Mutations in a minibinder against a Corynebacterium pygosceleis MGMT family protein

The starting design was a 91-residue minibinder that sat against an MGMT family protein from Corynebacterium pygosceleis, mainly through its third and fourth helices.

Target sequence: MRRLRRASASIPEGMWASYGDVGAAIGTGARAVGTMLATGAGFTGAHRILRADGTVSEGFRWADDGDDRDPRSLLVAEGVVFTGAGRAARICRMEVDELRALISAPSPPG

Starting binder sequence: MSREEVKEALREYVNKYFDWAIRKYGEQRKELEEARKIALKAIEETKLPDPFAAVILKLREIIYSSKDERLKEALKAVILALLYEAGRLNR

Structure prediction before any mutation:
Amino acid sequence: MRRLRRASASIPEGMWASYGDVGAAIGTGARAVGTMLATGAGFTGAHRILRADGTVSEGFRWADDGDDRDPRSLLVAEGVVFTGAGRAARICRMEVDELRALISAPSPPG
Amino acid sequence: MSREEVKEALREYVNKYFDWAIRKYGEQRKELEEARKIALKAIEETKLPDPFAAVILKLREIIYSSKDERLKEALKAVILALLYEAGRLNR
Repeated sequence: MRRLRRASASIPEGMWASYGDVGAAIGTGARAVGTMLATGAGFTGAHRILRADGTVSEGFRWADDGDDRDPRSLLVAEGVVFTGAGRAARICRMEVDELRALISAPSPPG
Repeated sequence: MSREEVKEALREYVNKYFDWAIRKYGEQRKELEEARKIALKAIEETKLPDPFAAVILKLREIIYSSKDERLKEALKAVILALLYEAGRLNR
């Protein structure tokens, strides 16, 4: 849970990651990530975690039931490009090693 | 940190890690100098909320269009270093 909270909050505005990407970065699977986001609290950036095909999960819910913001509109405002099929562009997609760099202290270059 | 403070830190990191990349990947020096210029220009011109994302996306455009595996390796390493620094700023 703590590692998911950190990963979710660390995805830059203008970028996205799949449930599987986040899972690989924190040492769990895509389904577990989805369950933790649906049942947990304190997640910022949950709307930047998408299905691997670049679509918002049909099961996506904000933690606050009164929150009616559209996750796709937020992603567009943040700079995420969507293709003609309504999919978040791959150029905006985090790689697993990039997520690991964001959430851990890898060896410094040099 | 203000947006301008974030941009200033990012300029310093871009220069630091491109200096490092040019030393390690000397045969790609010319292309790395061009990529540095593109990154610095992106910082100055970006309207994206996160200037780190602006730099990363520009470097990825170079990676996706290049056939030079050493250049791609160098730019991927710079991206990872920039993301490491972004993660530290957020702590």

Binder helix 3 lay over target M15, I91 and C92, with the preceding loop against target E13 and E78. Helix 4 ran past target M94, D97, E98 and L102 toward A105 and P106. All structures and binding outcomes described here came from computation, not from measurement. Each step was built on and compared with the best design so far, called the reference.

Step 1. R70K exchanged one positive side chain for another at a helix 4 position with no lasting target contact. The variant was predicted to be neither a stronger nor a weaker binder than the reference, and was not kept. Lysine did not engage the target either, which probably explained the result.

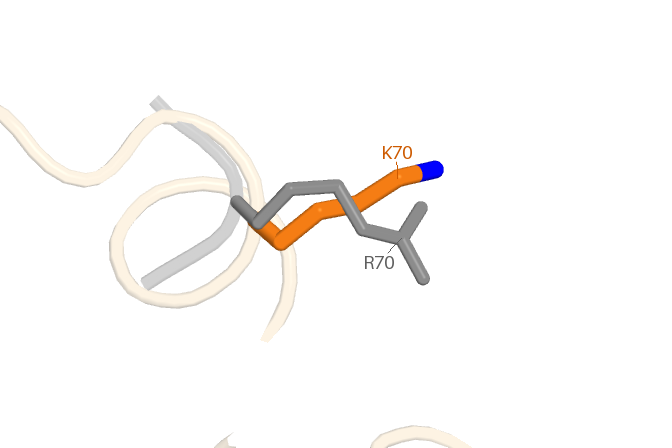
Binder mutation R70K, with the old side chain gray and the new one orange; target residues, blue in close-ups, were too distant to draw. Only one of the repeated predictions is pictured each time, with dashes for its possible hydrogen bonds; a bond that most other predictions lack is treated as absent in the text.

Step 2. Y64F on helix 3 was paired with L80Y on helix 4. Binder Y64 had rested on target I91, and L80 against target D97 and E98. The computed verdict was detrimental, and both mutations were dropped. F64 made no stable contact, while Y80 reached target A101, L102 and P106 and hydrogen-bonded to the P106 backbone. The binder shifted, gaining some contacts but losing those of its P49, A53 and I79 with target E13, M15 and E98, respectively. The larger ring at position 80 may have displaced it, although neither mutation was tested alone.

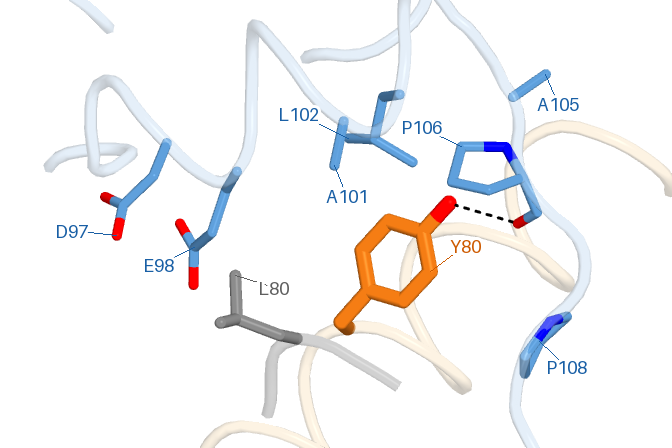
Binder mutation L80Y among target D97, E98, A101, L102 and P106.

Step 3. R60N replaced a helix 3 arginine that lay against target I91, hydrogen-bonded to the backbone of target I91 and R93, and formed a salt bridge with target E98. On this prediction, the mutation would make binding far weaker, so it was discarded. The variant could not be placed reliably on the target. Asparagine, short and neutral, presumably could neither reach the same backbone groups nor balance the glutamate's charge.

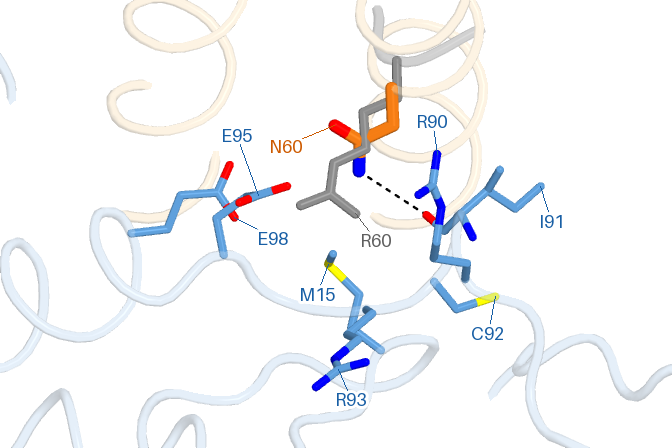
Binder mutation R60N, shown with target I91, C92, R93 and E98.

Step 4. G87R put a long side chain on helix 4, where glycine had only grazed target L102. In the model, the variant bound about as strongly as the reference, and glycine stayed. R87 lay against target S10 and L102, with hydrogen bonds to S10 and to the backbone of target L102 and A105. Other contacts rearranged, including the same losses at binder P49, A53 and I79 as in step 2, so gains and losses may have cancelled.

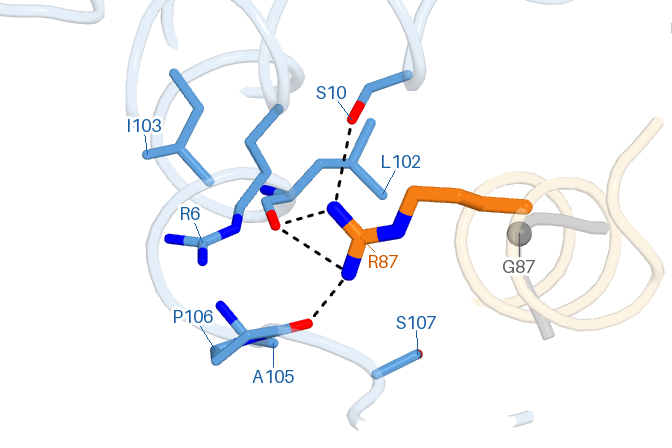
Binder mutation G87R near target S10, L102 and A105, with the old binder superimposed on the new pose.

Step 5. A86K lengthened a helix 4 alanine that had just brushed target L102. As a result, predicted affinity increased, and the variant became the reference. K86 packed against target P12 and L102 without forming a salt bridge. The benefit probably came from the hydrocarbon stretch of lysine, which could cover nonpolar surface beyond the reach of alanine.

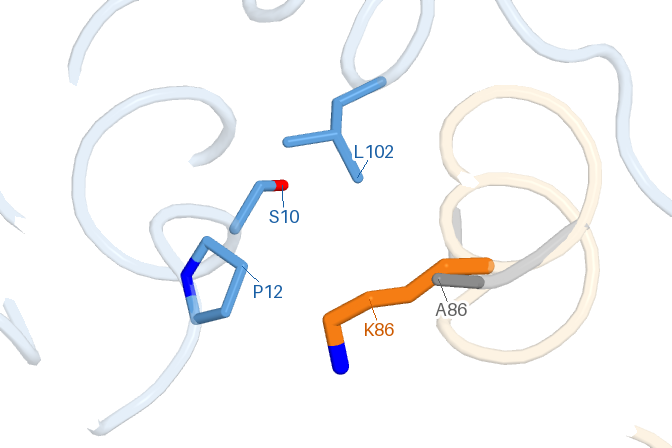
Binder mutation A86K beside target S10, P12 and L102.

Step 6. Y84A removed a helix 4 aromatic ring that had leaned on target A105 and P106. Built from the reference, the variant was modelled as the stronger binder and was carried forward. A84 still met both residues, while binder Y17 now touched target P108, and binder W20 and A81 touched target P109. Removing the ring seemingly let the target's proline-rich tail settle closer to the binder.

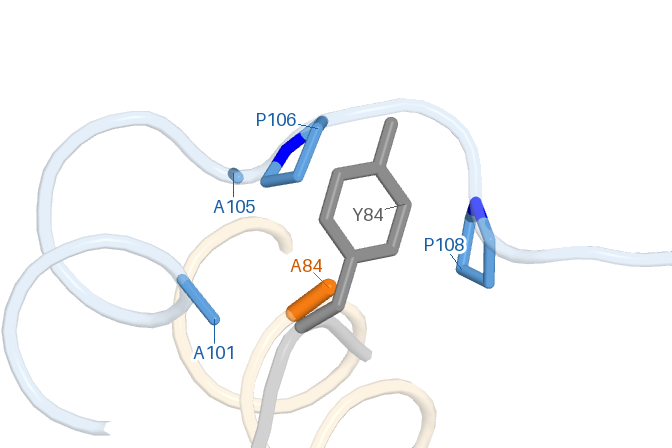
Binder mutation Y84A facing target A101, A105, P106 and P108.

Step 7. L57R and R60K were made together on helix 3. L57 had contacted target I91 and C92, and R60 had held target E98 and the backbone of I91 and R93. The prediction rated the pair beneficial, and both entered the reference. R57 hydrogen-bonded to the backbone of target G14 and G79 and lay along target M15 and C92. K60 kept the salt bridge, the R93 bond and the I91 packing, but lost the I91 hydrogen bond. Nearby, binder L48 gained target G79 and binder E61 gained target I91, while binder I56 left target M15. The new bonds to the target's loops were a plausible source of the gain, but this step alone could not separate the mutations.

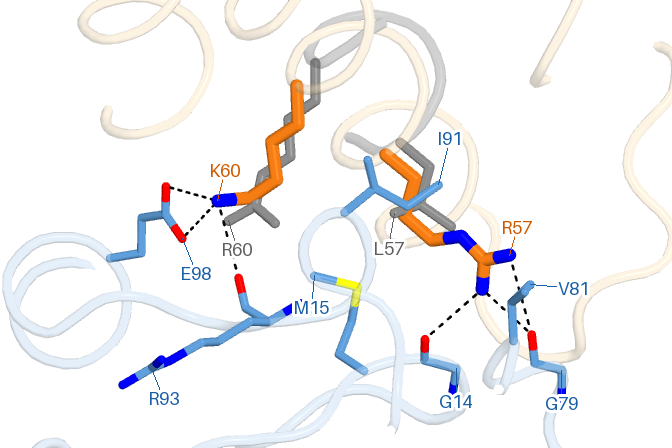
Binder mutations L57R and R60K with target G14, M15, G79, I91, R93 and E98.

Step 8. D50T altered the loop before helix 3, where aspartate now sat against target P12. By this prediction, binding would be essentially no different, and the reference stood. T50 kept that contact and added a hydrogen bond to the backbone of target E13. The bond may have done little more than replace one with water.

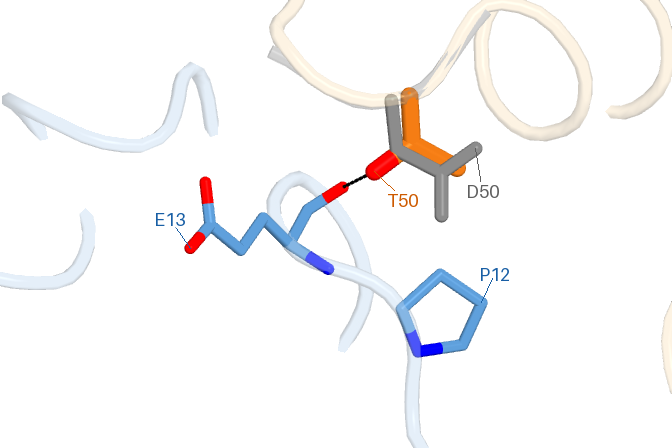
Binder mutation D50T next to target P12 and E13.

Step 9. K60R restored arginine on helix 3, where lysine had engaged target I91, R93 and E98. The variant was expected to bind about as strongly as the reference, so lysine remained. R60 recovered the hydrogen bond to the target I91 backbone, while binder Y64 lost one to target E95. Either long, positive side chain apparently served. Because this variant differed from the step 6 design only by L57R, it also pointed to R57 as the source of the gain in step 7.

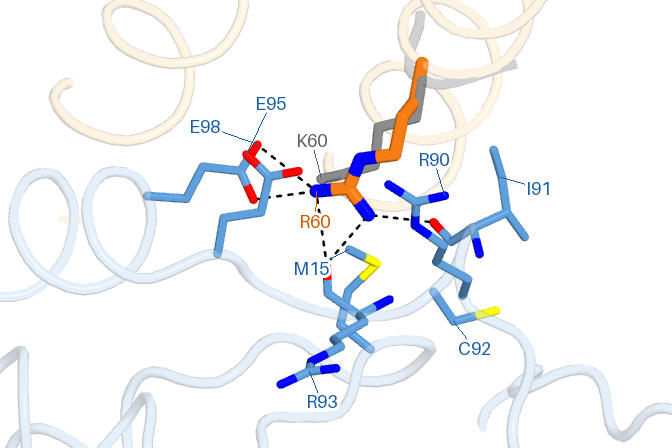
Binder mutation K60R among target I91, R93, E95 and E98.

Step 10. K76R and A84V both lay on helix 4. K76 had formed salt bridges with target E95, D97 and E98, and A84 by now only skimmed target A101, A105 and P106. With these mutations, computed affinity held, and neither was adopted. R76 had no persistent contact, and V84 packed against target A101. The exposed salt bridges may have been worth little, or the valine may have made up for their loss.

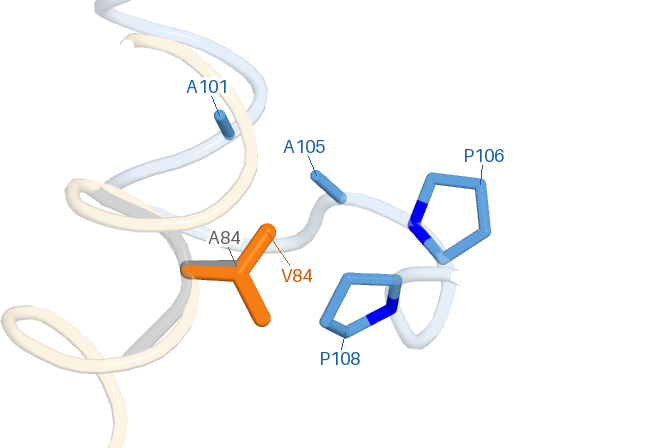
Binder mutation A84V opposite target A101, A105, P106 and P108.

Step 11. E61F replaced a helix 3 glutamate that rested against target I91. The variant came out neither stronger nor weaker in the model, and was set aside. F61 made only glancing contact with that isoleucine, suggesting that the ring found little nonpolar surface to cover.

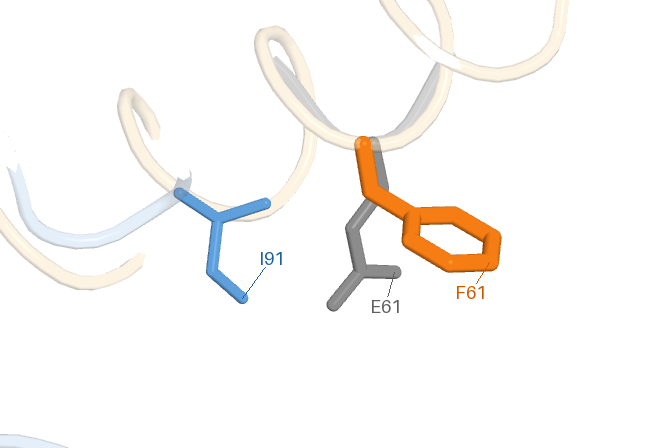
Binder mutation E61F beside target I91.

Step 12. K60V on helix 3 was combined with K86W on helix 4. K60 had engaged target I91, R93 and E98, and K86 had covered target P12 and L102. The predicted verdict was severely detrimental, and both lysines stayed. No dependable binding arrangement emerged, so new contacts could not be assigned. Loss of reach and charge at position 60 was a likely cause, given step 3, but the bulky tryptophan could also have contributed.

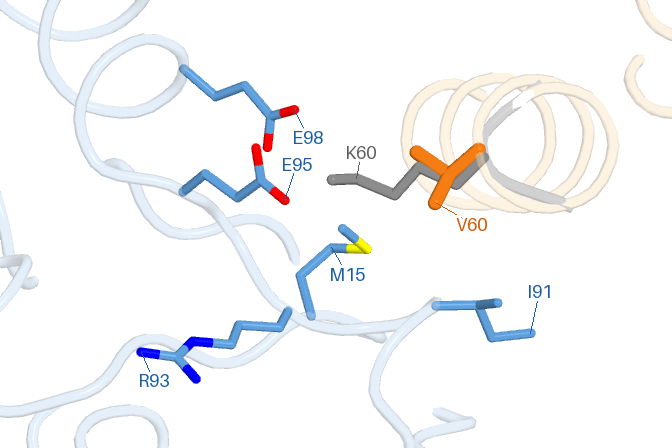
Binder mutation K60V near target I91, R93 and E98, with the variant superimposed on the earlier design's pose.

Step 13. I79L and A84L placed leucines on helix 4, where I79 had lain against target E98 and A84 had lightly touched target A101, A105 and P106. On this prediction, the pair would leave binding much the same, and it was not kept. L79 preserved the E98 contact, and L84 met target A101, as valine had. Both positions appeared to tolerate some variation among aliphatic side chains.

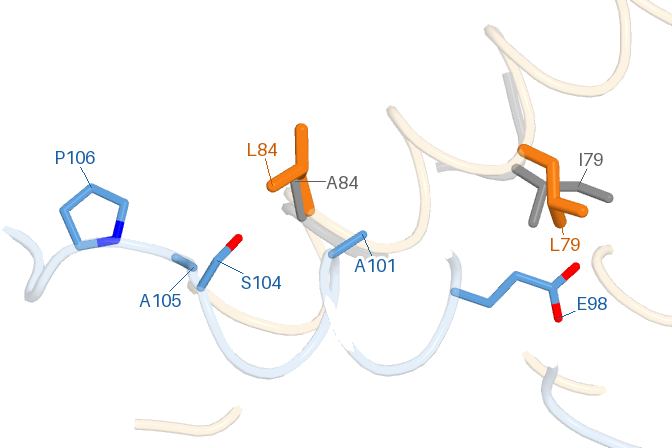
Binder mutations I79L and A84L with target E98, A101, A105 and P106.

Step 14. R91S shortened the binder's last residue, which had made marginal contact with target I103, S104 and A105. The variant was computed to bind about as strongly as the reference, which stayed unchanged. S91 had no regular partner on the target, so this end of the chain probably contributed little.

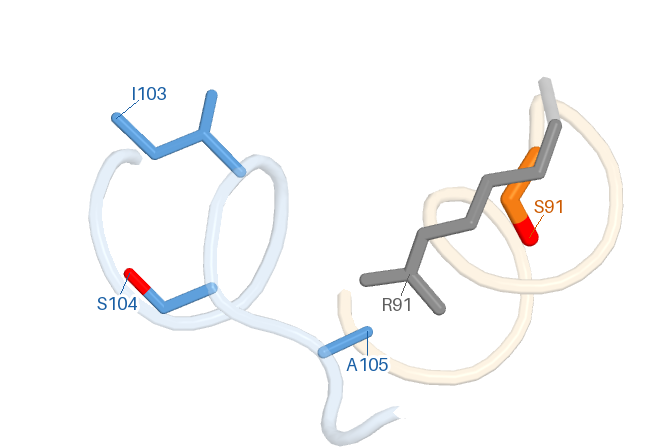
Binder mutation R91S near target I103, S104 and A105.

Step 15. D50Y put an aromatic ring in the loop before helix 3, where aspartate had touched target P12. Predicted affinity decreased as a result, and the mutation was dropped. Y50 packed against target P12 and E13, but binder K86 lost its contact with P12. Since the smaller threonine had been tolerated, the ring probably crowded the lysine off that proline.

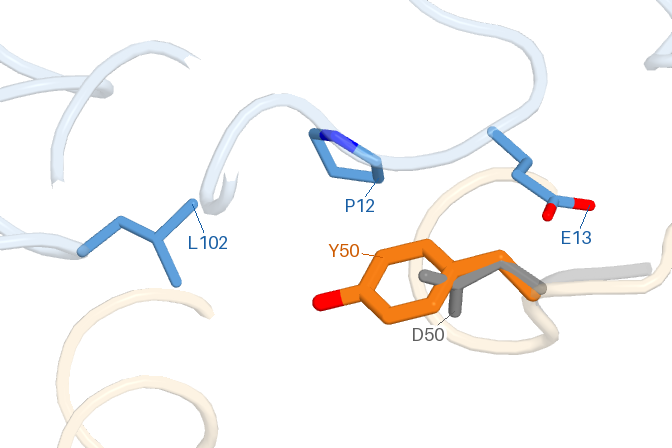
Binder mutation D50Y with target P12, E13 and L102.

Step 16. E61R reversed the charge of the helix 3 residue lying against target I91. The variant was predicted to be neither the stronger nor the weaker binder, and glutamate was retained. Like phenylalanine, R61 scarcely reached the isoleucine, suggesting that neither charge nor packing mattered much here.

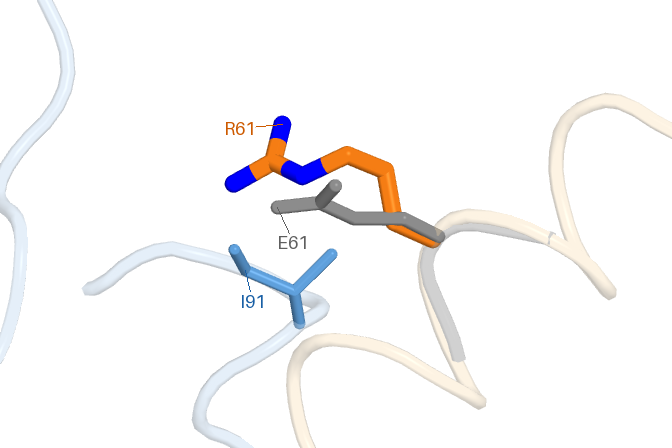
Binder mutation E61R alongside target I91.

The best design overall was the one from step 7, carrying L57R, R60K, Y84A and A86K. It was predicted to bind far better than the starting design, and its interface was modelled with confidence.

Final binder sequence: MSREEVKEALREYVNKYFDWAIRKYGEQRKELEEARKIALKAIEETKLPDPFAAVIRKLKEIIYSSKDERLKEALKAVILALLAEKGRLNR

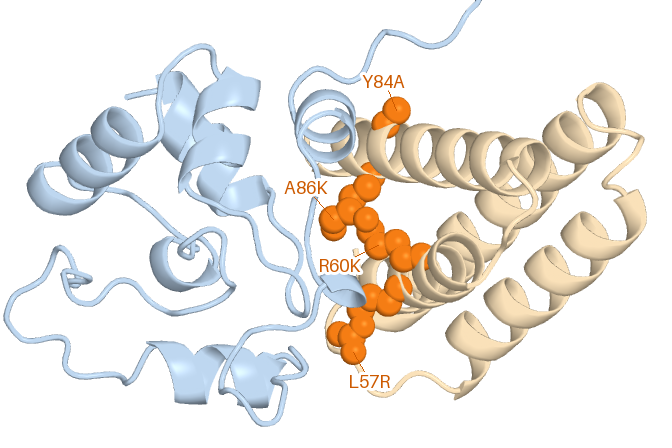
The whole final complex, with the target pale blue, the binder pale orange and the side chains that differed from the start as orange spheres.

On helix 3, the predictions favored a long, positive side chain at binder position 60, either lysine or arginine, to pair with target E98 and reach the backbone of target R93. They also favored arginine at position 57, bonded to the backbone of target G14 and G79. On helix 4, they preferred lysine to alanine at position 86, against target P12 and L102, and alanine to tyrosine at position 84, beside the target's tail, where valine and leucine also seemed acceptable. Binder I79, L80 and L83 supplied nonpolar packing across target M94, D97, E98 and L102, although L83 was never varied.

The predictions argued against short, neutral residues at binder position 60, a bulky ring at position 50, and the combination of Y64F with L80Y. The mutations tried at binder positions 61, 70, 87 and 91 made little computed difference. Extra contacts alone did not ensure a predicted gain, particularly when they displaced existing ones.